The target is the MRG domain of the chromatin modification-related protein EAF3 from Cryptococcus neoformans var. neoformans serotype D. The site spans several helices and neighboring loops, mixing hydrophobic patches with polar and charged side chains.

Target sequence: KRPEVKIVIPDVLKLVLVDDWENVTKNNQLVALPRKPNVRELLEEYRQYASASKKQERSDRATALLSEIISGITLYFDKALGNNLLYRFERAQYVEQKRQNPEKPMSEIYGAEHLLRLFVNFGPFIAYTNIDTESLNILRDYINDIMQWMIKEQKRLFMKEYEETTTHYQNLSR

The binder is a nanobody that starts as: DVQLVESGGGLVQPGGSLRLSCAASGFTFSFYPMSWFRQAPGKEREFIGAILGLGGITYYADSEKGRFTISRDNSKNTLYLQMNSLRPEDTAVYYCAAALQFGGADPEDMDYWGQGTLVTVSS

This is the structural model for those sequences.
């Protein structure tokens, strides 16, 4: 009943993930928040890109399915960010964002860096949803396509240099 | 019901090699990153490296760069640590660990630990 989901992480994005880990866990650096684009914004950009691509299925059904996939990813991102997508060093930054912006979903604060963490942490994502095998395969295919698009837009979507943190922040985060 | 059981420790001469295994049960192994730590006598647990469940992405402590290789076999629920060019300073109890969330290099990030396996590097 639980098929193995095969997600192929492109080598370029593997390097991004290693750099992300090093920046946050070794180098006391953080992404600046809120990110531009944030997750909600970049997923909408992808939706427009996918609608215009040469894999053109211009039916109302195909459009509705893409929108459902984007909405599902966004919803799960909002629920997963605080519990599943943060390194320990990031907790204080997250807490401050929640304090300052209690009504804002995480998809309006965080960006591509944390979205990529969702994609590589796909197992808990699957367990959260009550999804049949066909829908899971479709979701997987869209996630792979989103990652390819993120590579094409890499310079714009990913922060080039993470920000140094103060000694005060570092002491709060020990 | 989660169990992590390390094996493969023992006595080895300087310059030698050793491969440690960690058998995991009680959770969906492929979902989660796995880590290796070690603890030399009188010292704190020290991060060696980690490997994500998907994609074979590995992270290593700077001190272990190039000598140690982490791998996993999700079909056997087993984590591996290949150690080469061993030195007396590598003498320690080696632990595997799992984090159910994104874990960094701190022992406090880990949710489950194995019992450890002793590696002694001595003439």
């Amino acid at each position: 009943k639980r098929p193995e989901v095969k997600i192929v992480i492109p080598d370029v994005l593997k390097l991004v993930l290693v750099d992300d880990w090093e920046n946050v866990t070794k180098n006391n650096q953080l992404v600046a928040l809120p990110r531009k684009p944030n997750v909600r914004e970049l997923l909408e950009e992808y939706r427009q890109y996918a609608s215009a691509s040469k894999k053109q299925e211009r039916s109302d059904r195909a459009t509705a399915l893409l929108s459902e996939i984007i909405s599902g990813i966004t919803l799960y991102f909002d629920k997963a960010l605080g519990n599943n997508l943060l390194y320990r060093f990031e907790r204080a930054q997250y807490v401050e964002q929640k304090r300052q912006n209690p009504e804002k979903p995480m998809s309006e604060i965080y960006g591509a860096e944390h979205l990529l963490r969702l994609f590589v942490n796909f197992g808990p994502f699957i367990a959260y949803t009550n999804i049949d095998t066909e829908s899971l395969n479709i979701l997987r295919d869209y996630i792979n396509d989103i990652m390819q698009w993120m590579i094409k837009e890499q310079k714009r979507l990913f922060m080039k240099e993470y920000e140094e943190t103060t000694t005060h922040y570092q002491n709060l985060s020990r | 019901d989660v169990q992590l059981v390390e094996s493969g420790g023992g006595l080895v001469q300087p310059g030698g090699s050793l491969r440690l295994s960690c058998a995991a049960s009680g959770f969906t192994f492929s979902f989660y990153p796995m880590s290796w730590f070690r603890q030399a006598p009188g010292k704190e647990r020290e991060f060696i490296g980690a490997i994500l469940g998907l994609g074979g992405i590995t992270y290593y402590a700077d001190s272990e760069k190039g000598r140690f290789t982490i791998s996993r076999d999700n079909s056997k629920n087993t984590l591996y640590l290949q150690m080469n060019s061993l030195r007396p300073e590598d003498t320690a109890v080696y632990y595997c660990a799992a984090a159910l969330q994104f874990g960094g290099a701190d022992p406090e990030d880990m949710d489950y630990w194995g019992q450890g396996t002793l590696v002694t590097v001595s003439s």

Residues are numbered sequentially along each chain, not by an antibody scheme. Initially, the binder's CDR1 lies against target G123 and P124, CDR2 reaches target V18, W21 and V120, and CDR3 meets target L85, Y87, R88 and R117. All structures here are computer models, and the effects on binding are predicted from them, not measured. Each variant is compared with the template, the best design so far.

## Variant 1

What do L54S in CDR2 and Q101N, F102I and P107E in CDR3 do together?

Predicted affinity rises sharply, and this becomes the template. Binder I102 keeps the phenylalanine's contacts with target L85, Y87 and R117 while trading N121 for N84, so a compact, branched side chain may fit better here. Binder N101 loses the hydrogen bond to the target's N83 backbone, and S54 and E107 have no stable partner. No single mutation can be credited.

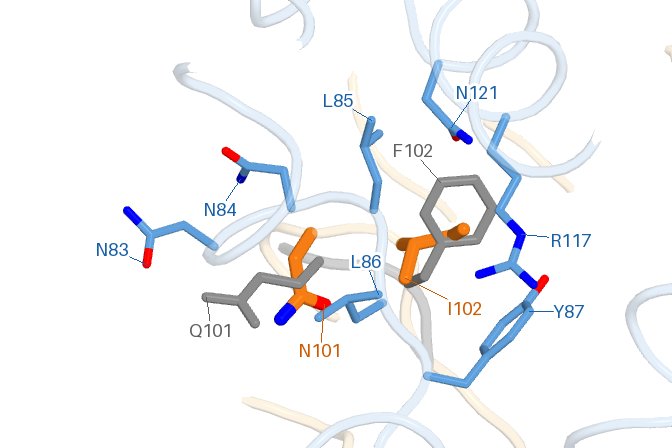
F102I and Q101N near target N83, N84, Y87 and R117, with old side chains gray, new ones orange and target residues blue. Throughout, dashed lines are the polar contacts of just the one model drawn; the discussion ignores those that don't recur across predictions.

## Variant 2

How does the binder respond to F31L, I57S and I102Y?

It underperforms badly in silico, and no reliable pose emerges. In the template, F31 rests on target G123, P124 and A127, and I57 on target I9, K14 and L17. Shrinking both plausibly removes hydrophobic support, while tyrosine may crowd the CDR3 contact.

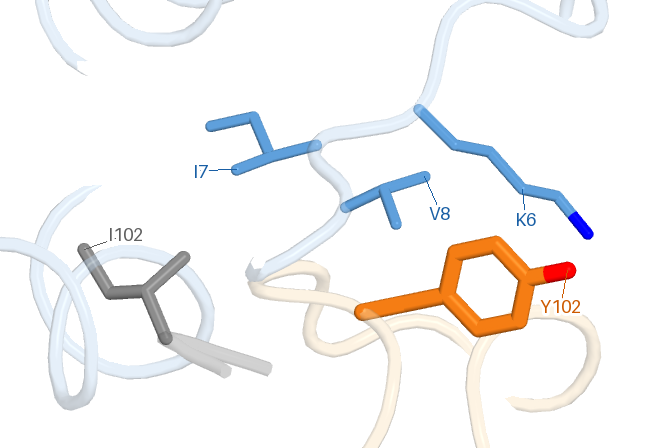
I102Y with target K6, I7 and V8, the old binder overlaid on the new pose.

## Variant 3

What about F31S, L52I and A105S, one in each CDR?

The set is predicted to be severely damaging, and the binder cannot be placed with confidence. Losing the F31 ring seems the likeliest cause: L52I conserves the hydrophobic character facing target V120, and binder A105 only grazes target W21 and T25.

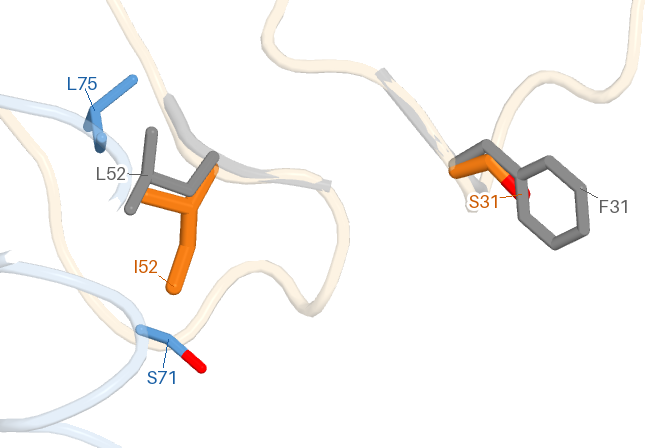
F31S and L52I with target S71 and L75, the old binder overlaid on the new pose.

## Variant 4

What happens when F31W enlarges one side chain and I102V trims another?

Predicted affinity falls steeply. Binder W31 touches the same target residues as the phenylalanine. Binder V102 retains target L85, Y87 and R117, adds L86 and forms a backbone hydrogen bond with N84. These contacts do not explain the loss.

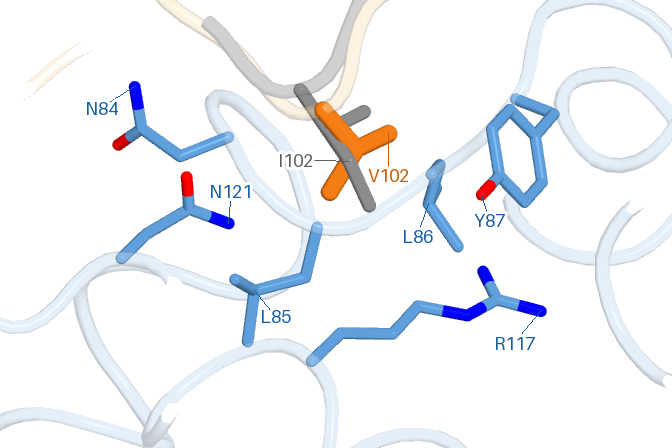
I102V among target N84, L85, L86, Y87 and R117.

## Variant 5

How do F31I, I102F, G104S and A105S fare?

They are predicted to be strongly deleterious. Binder I31 meets target P124 and F125 but gives up G123 and A127, and binder Y32 leaves target P124. Binder F102 lacks the isoleucine's contact with target N84, and both serines merely brush target W21. New contacts elsewhere, including binder T28 on target Y128, apparently do not compensate.

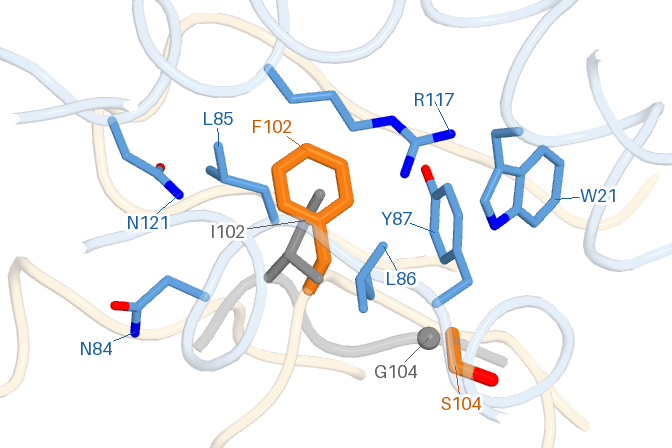
I102F and G104S with target W21, N84, Y87 and R117.

## Variant 6

What follows from combining F31L, Y32M, N101L and D109E?

The variant underperforms by a wide margin in silico, with no dependable pose. It removes both CDR1 rings lying on target P124, puts a hydrophobic group beside the target's polar N83 and N84, and lengthens the acid paired with target R88. Any of these could contribute.

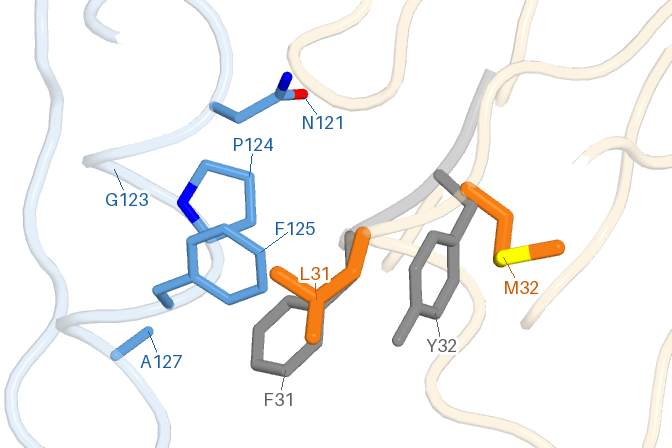
F31L and Y32M near target G123, P124 and A127.

## Variant 7

What is the effect of N101Q and G103L in CDR3?

Predicted affinity falls. Binder L103 lies against target L85, L86 and Y87, where glycine only skims Y87, but binder Q101 has no lasting contact. The pose shifts, taking binder F31 off target G123 and A127 and binder Y32 off target P124. Added bulk in one loop may cost another its seating.

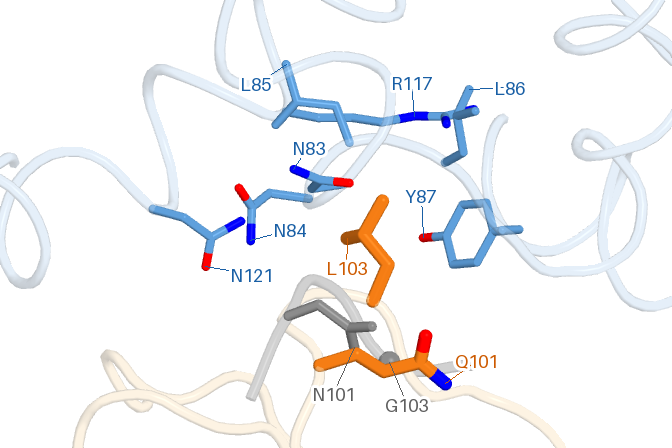
G103L and N101Q beside target N83, N84, L85, L86 and Y87.

## Variant 8

Where do F31I, A99G, I102F and G104A lead?

This combination is predicted to be highly damaging. Binder I31 trades target G123 and A127 for F125 and Y128, and binder F102 again lacks target N84. Neither G99 nor A104 in the binder finds a steady partner. Binder F47 and Y59 also lose target W21 and V18, respectively, suggesting a disturbance beyond the mutated loops.

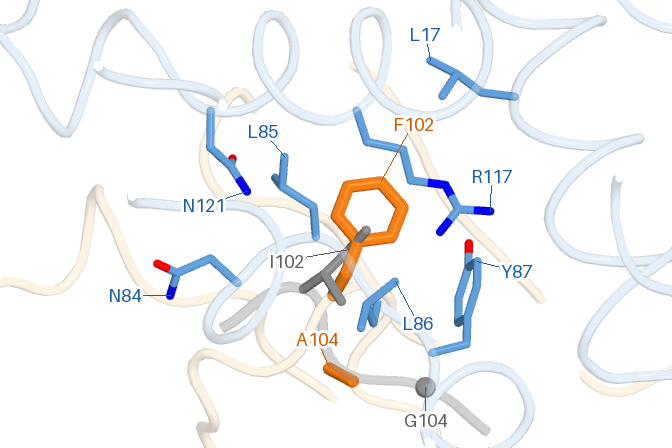
I102F and G104A with target L17, L85, Y87 and R117.

## Variant 9

How do P33N in CDR1 and A105G in CDR3 compare with the template?

They outperform it slightly in silico and are carried forward. Where proline has no stable contact, binder N33 hydrogen-bonds to target N121, as the backbone of binder L100 now does too. Satisfying that target amide may outweigh the loss of binder F31 and Y32 contacts with target P124. A105G gives up only a light touch on target W21 and T25.

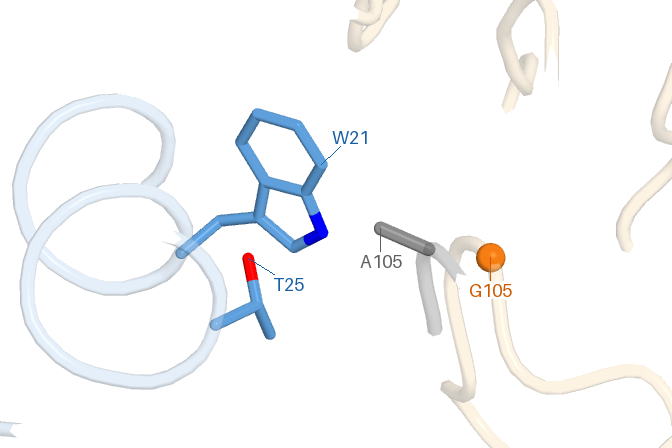
A105G near target W21 and T25.

## Variant 10

What comes of N33S, I102P and E107P?

Predicted affinity drops a long way, and the pose is uncertain. In the template, I102 shares a backbone hydrogen bond with target N84, which proline, being rigid and lacking an amide hydrogen, could disrupt. Serine at binder position 33 may also be too short to reach target N121.

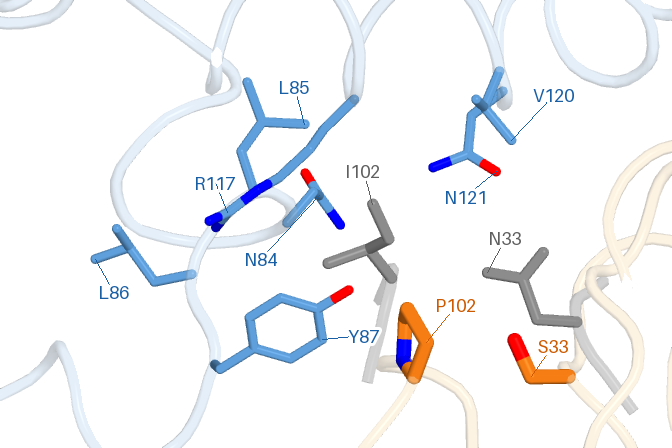
I102P and N33S with target N84, Y87, R117 and N121.

## Variant 11

What if S30N accompanies G103L?

The pair is predicted to be very deleterious, yielding no trustworthy pose. Template residues S30 and G103 make only glancing contact with target E4 and Y87, respectively. Both variants carrying L103 lose ground, which hints that the loop needs glycine's small size or flexibility.

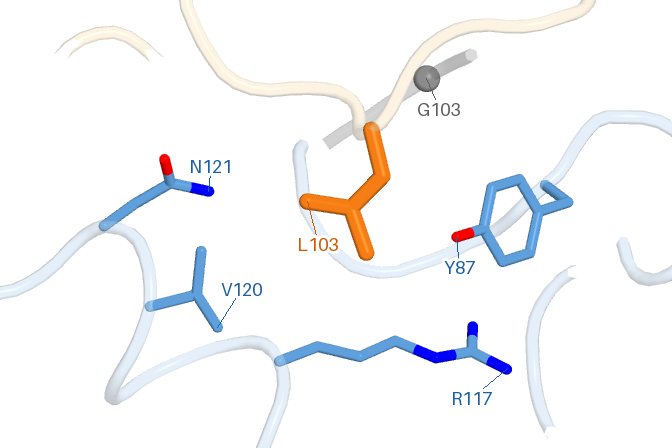
G103L near target Y87, R117, V120 and N121.

## Variant 12

What do L52I and G55E in CDR2 do alongside M110L in CDR3?

They are predicted to be slightly advantageous, and all three enter the template. Binder I52 keeps the contact with target V120. Unlike glycine, binder E55 reaches target K6, where opposite charges may help, although no salt bridge is modelled. Binder position 110 stays off the interface, while binder F31 gains target R2 and binder I57 gains target I9.

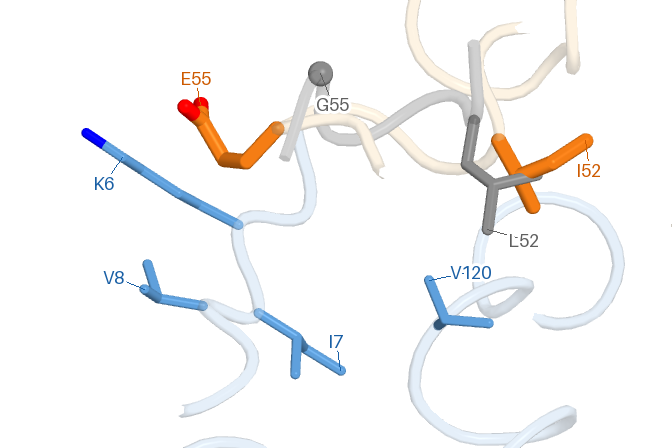
L52I and G55E with target K6, I7, V8 and V120.

## Variant 13

How does CDR3 take L100D, N101I and G103N?

The variant underperforms in silico. Binder D100 keeps the backbone hydrogen bond to target N121 but loses leucine's packing against target P124. Binder I101 still touches target N84, yet its hydrocarbon side chain cannot hydrogen-bond to target N83. Binder N103 adds little contact, and binder N33 loses target N121. Polar and hydrophobic groups seem less well matched to their neighbors.

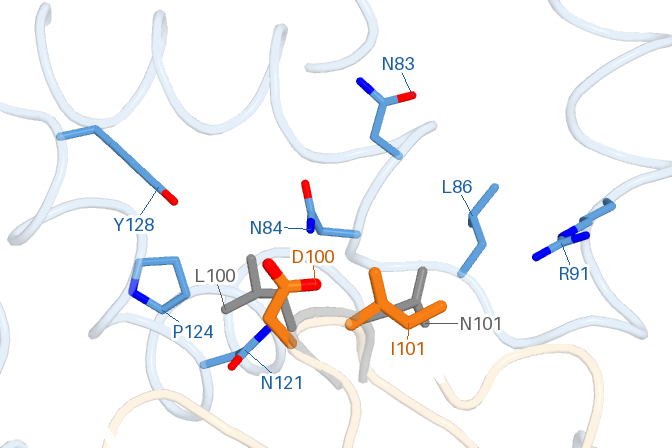
N101I and L100D near target N83, N84, N121 and P124.

## Variant 14

What results from I52P and E55G in CDR2?

Predicted affinity falls heavily, and the binder's placement is unresolved. E55G removes the side chain touching target K6, but earlier templates manage with glycine there. Proline is therefore the stronger suspect, perhaps distorting the backbone facing target V120.

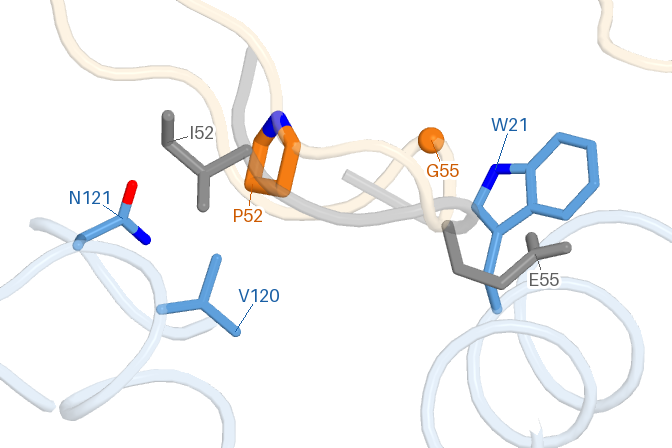
E55G and I52P with target W21, V120 and N121, the old binder overlaid on the new pose.

## Variant 15

And if E55G is paired with F31L?

The result is predicted to be strongly damaging. Binder F31 covers target R2, G123, I126 and A127, whereas L31 sits on target P124, F125 and Y128 in a shifted pose. The contact with target K6 disappears, as do the hydrogen bonds from binder N33 and L100 to target N121. The phenyl ring may help hold these neighbors in register.

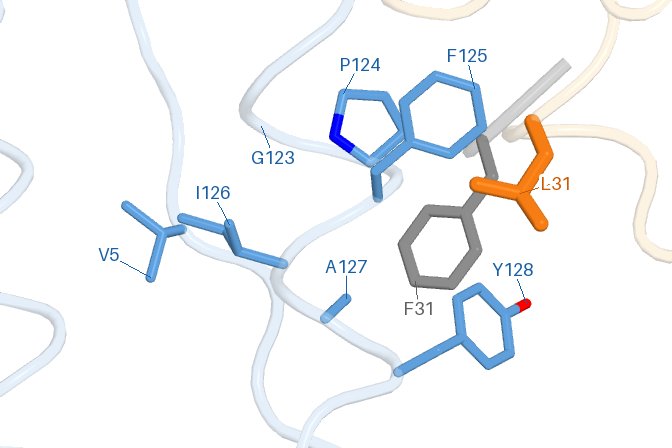
F31L among target G123, P124, F125, I126, A127 and Y128.

## Variant 16

What do Y59F and I102E bring?

They bring a large fall in predicted affinity. Binder F59 preserves tyrosine's packing against target V18 and W21. Binder E102 keeps isoleucine's contacts and even adds a hydrogen bond to target N121. The cost may come from burying a charge beside target L85 and Y87, despite nearby R117, or from binder F31 slipping off target R2, G123 and I126.

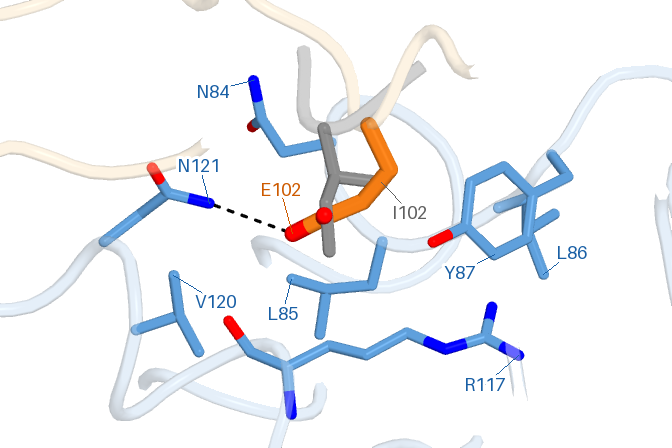
I102E among target N84, L85, Y87, R117 and N121.

## What does this target want from a binder?

The best design is variant 12, which far outperforms the start in silico and has a confidently modelled interface. It carries P33N, L52I, L54S, G55E, Q101N, F102I, A105G, P107E and M110L.

Its sequence is: DVQLVESGGGLVQPGGSLRLSCAASGFTFSFYNMSWFRQAPGKEREFIGAIIGSEGITYYADSEKGRFTISRDNSKNTLYLQMNSLRPEDTAVYYCAAALNIGGGDEEDLDYWGQGTLVTVSS

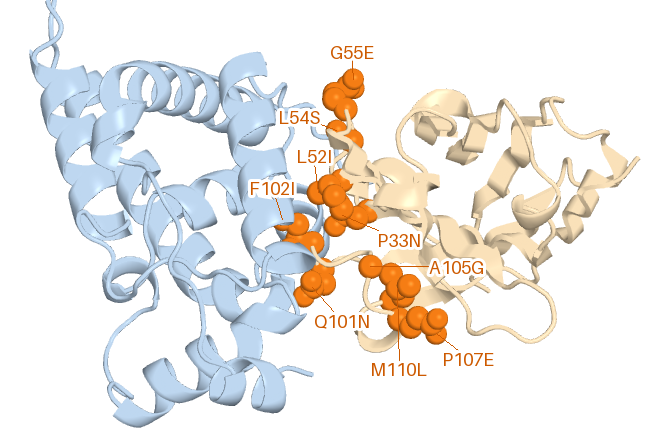
The whole final complex, with the target pale blue, the binder pale orange and side chains that differ from the start as orange spheres.

The predictions favor phenylalanine at binder position 31, against target G123, I126 and A127, and isoleucine at 102, against target L85, Y87 and R117. Every variant replacing either fares much worse, though always with other mutations present, so individual roles remain inferences. CDR2 supplies further hydrophobic contact: I52 on target V120, I57 on target I9, K14 and L17, and Y59 on target V18 and W21.

Around these patches, the predictions favor matched polar groups. Binder N33 and the L100 backbone hydrogen-bond to target N121, while binder N101 and the I102 backbone engage the target's backbone at N83 and N84. Charges are complementary too, with binder E55 beside target K6, and salt bridges from binder D62 to target K26, binder K65 to target E22, and binder D106 and E108 to target R88.

The models argue against proline at binder positions 52 and 102, acids at 100 and 102, and anything bulky in place of glycine at 103. They also suggest that an extra contact is a poor trade when it unseats binder F31.